Nanobody design against a thioesterase domain-containing protein

The target is a thioesterase domain-containing protein, and the sequence used here may represent just one domain of it. The site combines strands and loops, including the N-terminal segment, and presents aromatic side chains among charged ones.

Target sequence: MNAEYPHWQTVPLRWKDNDVYGHVNNVVHYSVMDTVINTWLIERGRLDIETGEVIGLCVESQCKYHASVSFPGELEVGLRVGHLGRSSVRYEVGMYSKETVIAEGHFVHVFVDRESRRPVPVEGLLRSALEELRTGLG

Starting nanobody (VHH): QVQLVEYGGGSVQAGGYLRLSCVASGSFFSLPRMGWYRQAPGKERELVASIFGNSYTKYADSVKGRFTISRDNAKNTVYLQMNSLKPEDTAVYYCAARRGARGEYQYWGQGTQVTVSS

Folding the sequences together gives this model.
Amino acid sequence: MNAEYPHWQTVPLRWKDNDVYGHVNNVVHYSVMDTVINTWLIERGRLDIETGEVIGLCVESQCKYHASVSFPGELEVGLRVGHLGRSSVRYEVGMYSKETVIAEGHFVHVFVDRESRRPVPVEGLLRSALEELRTGLG
Amino acid sequence: QVQLVEYGGGSVQAGGYLRLSCVASGSFFSLPRMGWYRQAPGKERELVASIFGNSYTKYADSVKGRFTISRDNAKNTVYLQMNSLKPEDTAVYYCAARRGARGEYQYWGQGTQVTVSS
């Protein structure tokens, strides 16, 4: 699944996202990826971030920048799962402005028990939601 | 398992207007790119208009300024407002969609006939 993603989310740019050089700061790209990933986990995966026994910890993130983008405007953000392990997930994210790729990145989450912080298996609705992003099938 | 259904076709006099709609249904998440194609008898299917995301639009030169594509994501619907219609706009109009930013369209509607008489 190269430039194709099972899930897309529009993320508006904000006034404050431009840095002093007039372009979206690289920290914003990480925030955008984090937001799109966690929105999926909460809404489709039904992850209970307040009281659930399972939480996702980010253990790795990376972003490659292809082009600058500036407020005002929107990003179209594509999300897929490149690898789904027992307790770990590698998300792949593409960020587009007007069909042009402006950045690509990844996050790795390990799902753990909230109290012990030891890895736990990804199961149930959460696993099903992640499989949808891996296979592109709803 | 995406189904696209077009509505709004019909016959009009030259200079008239029509509004097409395309409703997407089935098992899917989001469709970042949707568009309208048309095919006149004996001709190849051609792009009329496309929309990427919420607002990035492209038009064939022959319809620019006369046609407007838009979408309503809450209703999973894309529209084509066709103004100042000409006999050469007569064709079957197809809705198309895909899950990628680029590449060939993956889903196609059955088409709706638009006939513009002089």

Every structure and outcome described here is a computed prediction, and none rests on a binding measurement. Residues are numbered sequentially along each chain, not by an antibody scheme.

In the starting model, the binder's CDR1 lies against target Trp8, CDR2 covers target Glu76, Tyr96, Lys98 and Glu99, and CDR3 reaches target residues including Glu4 and Tyr96. Each step mutates the template, meaning the best design so far.

1. Binder Phe52 to Asn, in CDR2, ranks far worse than the template. The phenyl ring rests against target Glu76, Tyr96 and Glu99, whereas the Asn variant cannot be placed reliably. A small polar amide is probably a poor substitute for a broad ring on this surface. Phe52 stays.

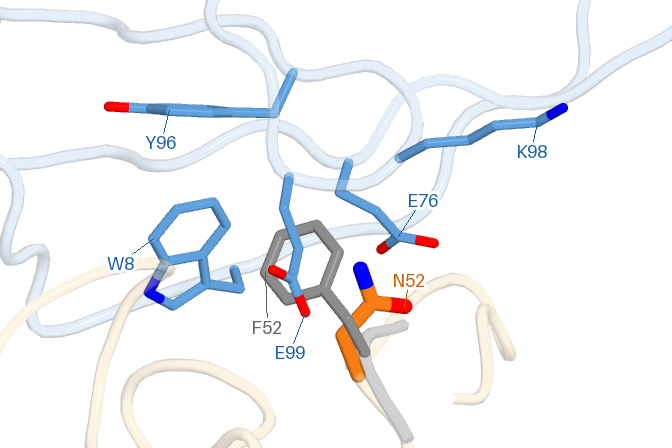
Binder Phe52 to Asn, overlaid on the earlier pose near target Glu76, Tyr96 and Glu99, with the old side chain gray, the new one orange and target residues blue. The close-ups each come from a single predicted structure, whose polar contacts are dashed; the discussion ignores those that don't recur across predictions.

2. Binder Tyr56 to Leu, also in CDR2, underperforms heavily in silico. Tyr56 lies along target Lys98 and Glu99, and with Leu no dependable binding mode emerges. Leu is hydrophobic but shorter and branched, so a flat ring may be what suits the carbon stems of these charged residues. The template is unchanged.

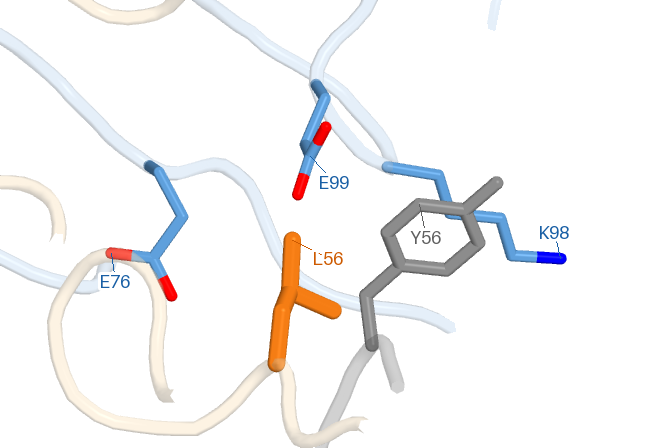
Binder Tyr56 to Leu, with target Glu76, Lys98 and Glu99.

3. Binder Phe29 to Met, in CDR1, gives what is expected to be a stronger binder. Phe29 contacts target Trp40, Arg44, Glu132 and Gly138. Met keeps Trp40 and Glu132, leaves Arg44, and reaches Pro6 and His7. Next door, binder Ser30 gains a main-chain hydrogen bond with target Pro6 and contact with Trp8. The flexible thioether may let CDR1 settle closer to the N-terminal segment. Met29 is carried forward.

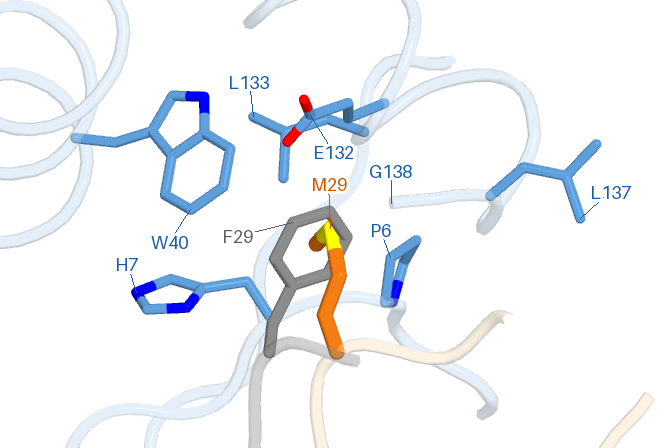
Binder Phe29 to Met, with target Pro6, His7, Trp40 and Glu132.

4. Binder Ala101 to Trp, in CDR3, is inferior by the score. Ala101 touches target Tyr96 and shares a backbone hydrogen bond with Ala3. Trp retains both, adds contact with target Trp8, Glu76 and Lys98, and hydrogen-bonds to the Lys98 backbone. Although other contacts also appear, binder Ser30 loses its hold on target Pro6 and Trp8. The bulky indole seems to be accommodated at the expense of CDR1, and it is not kept.

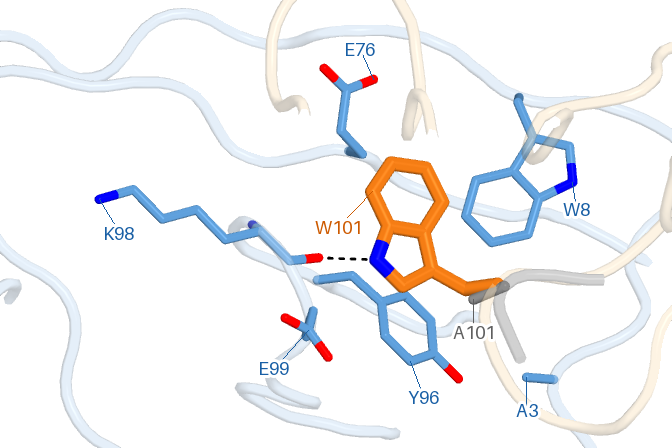
Binder Ala101 to Trp, with target Ala3, Trp8, Glu76, Tyr96 and Lys98.

5. Binder Ala101 to Asn ranks far worse. Where Ala meets target Ala3 and Tyr96, the variant has no trustworthy placement to compare. A polar amide may be hard to accommodate with this template's loops as they sit, but no contacts are available to confirm that. The template stands.

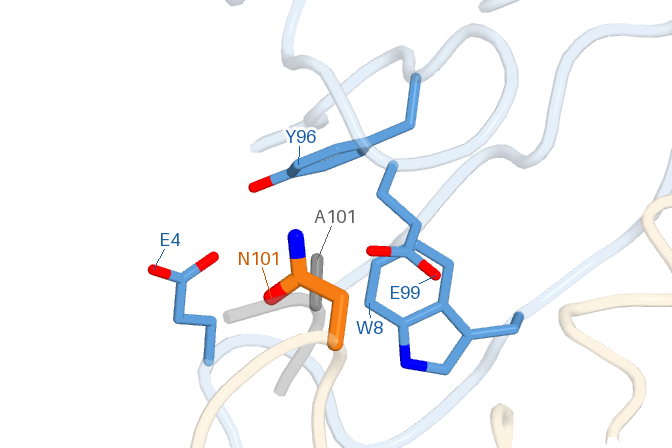
Binder Ala101 to Asn, with target Glu4, Trp8, Tyr96 and Glu99.

6. Binder Arg98 to Phe, in CDR3, ranks about level with the template. A salt bridge to target Glu4 gives way to packing against the same residue. Either the charge pair contributes little or the ring compensates for it. The mutation is not adopted.

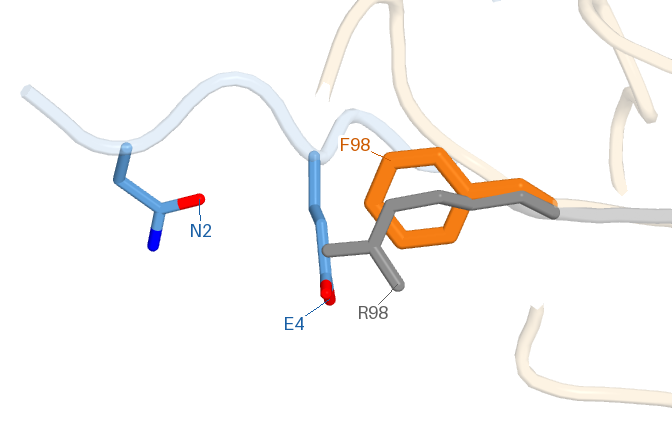
Binder Arg98 to Phe, with target Asn2 and Glu4.

7. With binder Pro32 to Phe, in CDR1, the design is expected to be a much weaker binder. Pro32 sits against target Trp8, while the Phe variant finds no convincing pose. Proline restrains the backbone and offers a compact ring to the indole, and a large aromatic group probably does neither job. Pro32 remains.

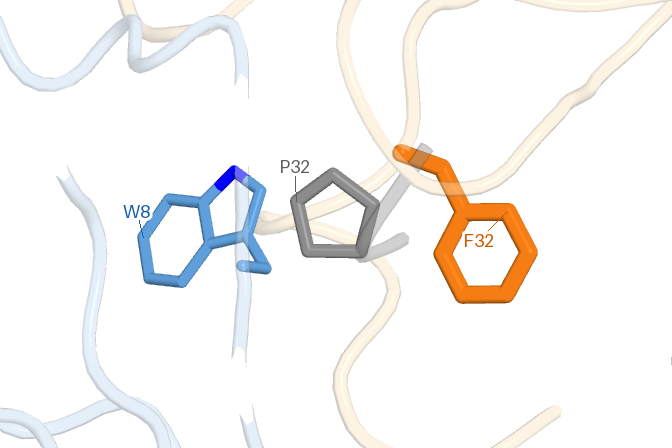
Binder Pro32 to Phe, with target Trp8.

8. Binder Tyr56 to Phe underperforms in silico. Both rings lie against target Lys98 and Glu99, so the contacts do not explain the cost of removing the hydroxyl. The setback is smaller than with Leu, suggesting that the ring supplies part of what this position needs. Tyr56 is retained.

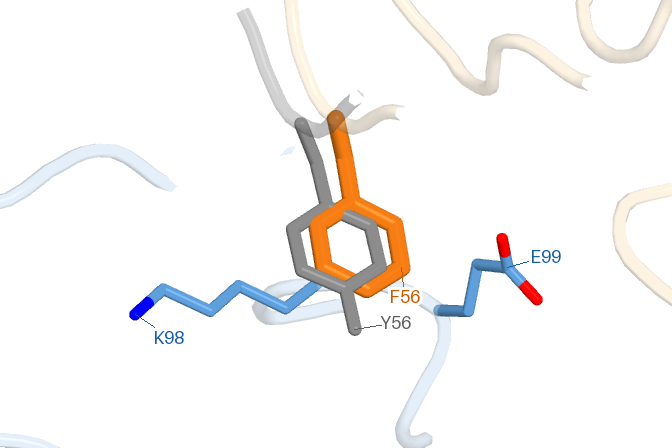
Binder Tyr56 to Phe, with target Lys98 and Glu99.

9. Binder Gly53 to Asn, in CDR2, is far inferior by the score. Gly53 only grazes target Glu76, yet replacing it leaves the binder's position uncertain. The loop may need glycine's backbone freedom, or there may be no room for a side chain. Gly53 stays.

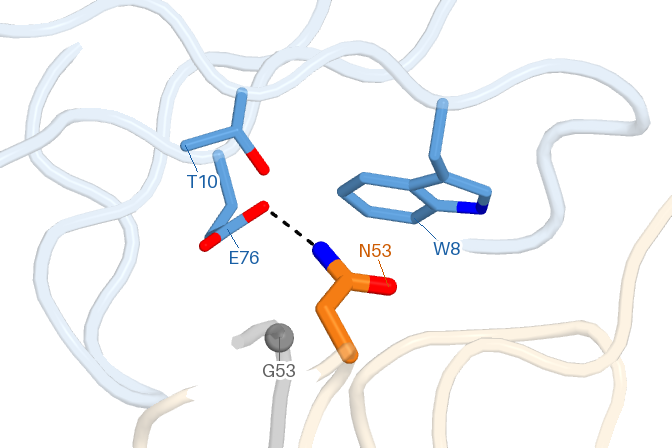
Binder Gly53 to Asn, with target Trp8, Thr10 and Glu76.

10. Binder Ser30 to Leu, in CDR1, ranks worse. Ser30 hydrogen-bonds to the backbone of target Pro6 and Trp8 and nestles against His7 and Trp8. Leu keeps only the packing with Trp8. Binder Arg33 gains contact with target Glu99, but binder Arg98 loses its salt bridge to Glu4. A larger nonpolar group probably hinders the close approach of the two backbones, and the mutation is dropped.

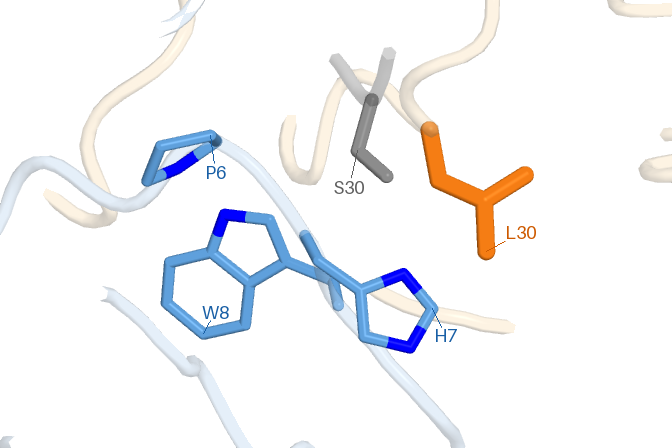
Binder Ser30 to Leu, with target Pro6, His7 and Trp8.

11. Binder Ser55 to Arg, in CDR2, yields a design expected to be a weaker binder. Ser55 hardly reaches target Glu74, whereas Arg forms a salt bridge with it. Meanwhile, binder Ser30 loses its packing against target Trp8. The new charge pair may not repay that loss and the cost of ordering a long side chain. Ser55 is kept.

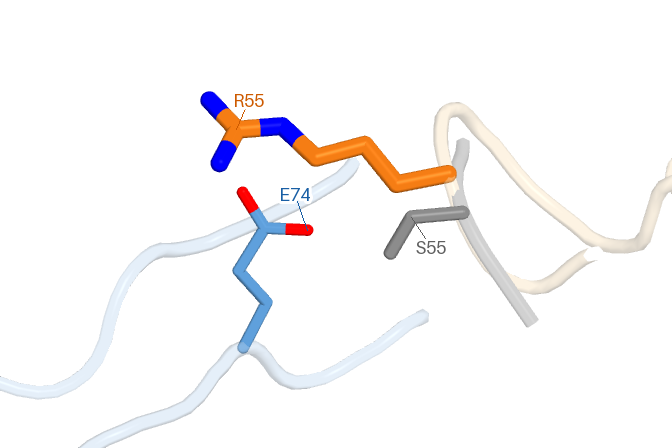
Binder Ser55 to Arg, with target Glu74.

12. Binder Met29 to Lys and Ser30 to Gly together underperform in silico. Lys29 gives up the packing of Met against target Pro6, His7, Trp40 and Glu132, and merely brushes Pro6. Gly30 loses the hydrogen bonds of Ser and only skims target Tyr5 and Pro6. The binder shifts, and its Arg98 no longer pairs with target Glu4. A looser CDR1 is the likely cause, though the effects of the two mutations cannot be separated. The template stays as it is.

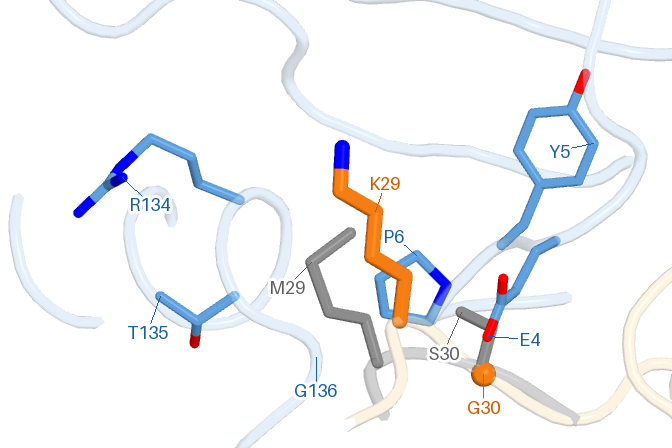
Binder Met29 to Lys and Ser30 to Gly, with the old binder overlaid on the new pose near target Glu4, Tyr5, Pro6 and Arg134.

13. Binder Pro32 to Gln ranks far worse. The proline's contact with target Trp8 is replaced by no credible arrangement of the complex. Since a flexible polar residue fares as poorly as an aromatic one, proline's particular shape and rigidity appear to matter. Pro32 is again retained.

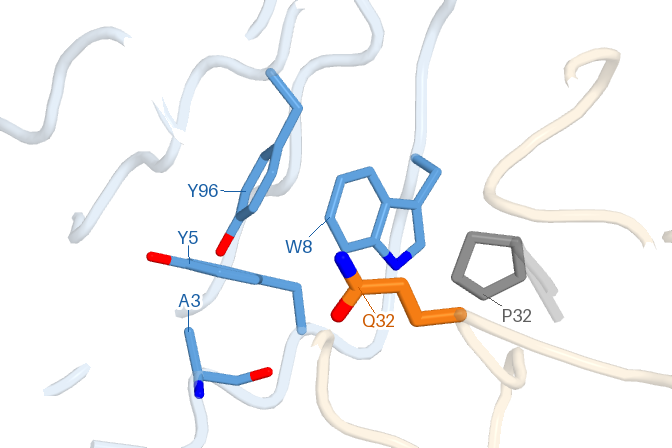
Binder Pro32 to Gln, with target Ala3, Tyr5, Trp8 and Tyr96.

14. Binder Arg98 to Ala is superior by the score. The salt bridge to target Glu4 disappears and Ala98 makes no consistent target contact, but binder Ala101 now also packs against target Trp8. Together with the neutral Phe result, this suggests that the bridge is dispensable and that a small residue lets CDR3 seat better. Ala98 joins Met29 in the template.

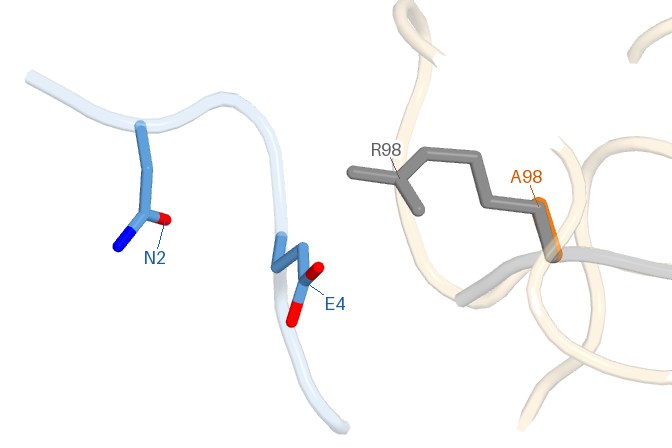
Binder Arg98 to Ala, with target Asn2 and Glu4.

15. Binder Ser30 to Gly and Ala101 to Asn together outperform the template in silico. The pose shifts, and Gly30 makes a main-chain hydrogen bond with target Tyr5 in place of the Ser contacts with Pro6, His7 and Trp8. Asn101 keeps target Tyr96, leaves Ala3 and Trp8, and hydrogen-bonds to the Glu99 backbone. Binder Met29 exchanges target Trp40, Glu132 and Gly138 for Arg80 and a hydrogen bond from its own backbone to Glu4, while binder Pro32 gains target Ala3. Both mutations appear earlier in poorer designs, so their value probably depends on each other, on Met29 or on Ala98. Neither can take the credit alone, and both are kept.

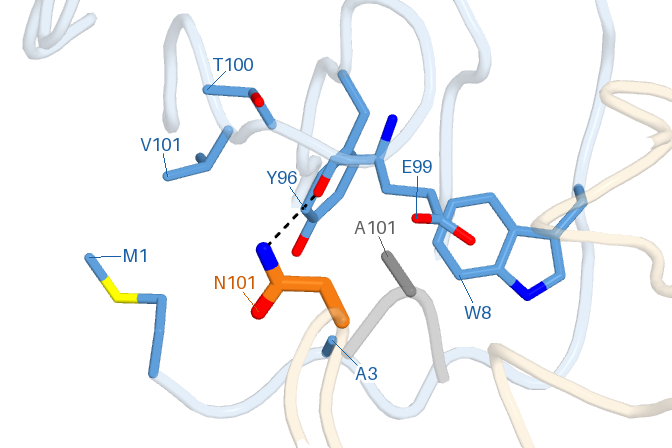
Binder Ala101 to Asn, with target Ala3, Trp8, Tyr96 and Glu99.

The best design overall comes from step 15 and carries Phe29 to Met, Ser30 to Gly, Arg98 to Ala and Ala101 to Asn. It ranks far better than the start, and its interface is predicted with moderate confidence.

Final nanobody: QVQLVEYGGGSVQAGGYLRLSCVASGSFMGLPRMGWYRQAPGKERELVASIFGNSYTKYADSVKGRFTISRDNAKNTVYLQMNSLKPEDTAVYYCAAARGNRGEYQYWGQGTQVTVSS

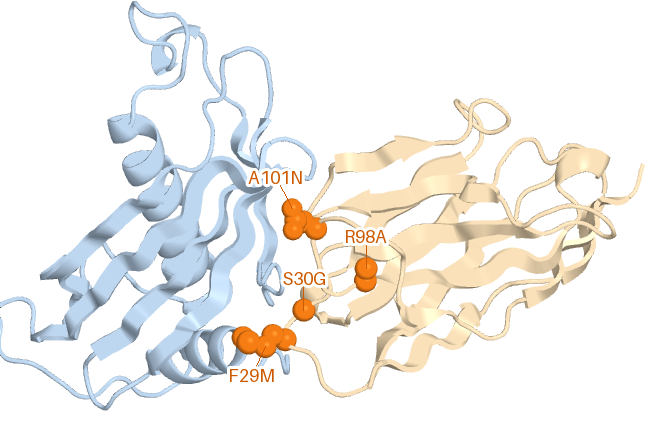
The whole final complex, with the target pale blue, the binder pale orange and side chains that differ from the start as orange spheres.

Against this target, the predictions favor an aromatic CDR2. Binder Phe52 spans target Trp8, Glu76, Tyr96, Lys98 and Glu99, with Tyr56 alongside and glycine preferred at 53. In the final model, binder Asn54 and Ser55 hydrogen-bond to target Thr10 and Glu76, binder Lys58 pairs with target Glu99, and binder Arg99 pairs with target Glu4. Of these polar positions, only 55 is tested by mutation.

In the binder's other loops, the predictions favor flexible, nonpolar Met at 29, Pro at 32 against target Trp8, and small Ala at 98. Gly30 and Asn101 are favored as a pair in that setting. They disfavor removing the CDR2 rings or the Tyr56 hydroxyl, replacing Pro32 or Gly53, and putting bulky side chains at 30 or 101. An added salt bridge, as with Arg55, is not enough by itself to improve predicted binding.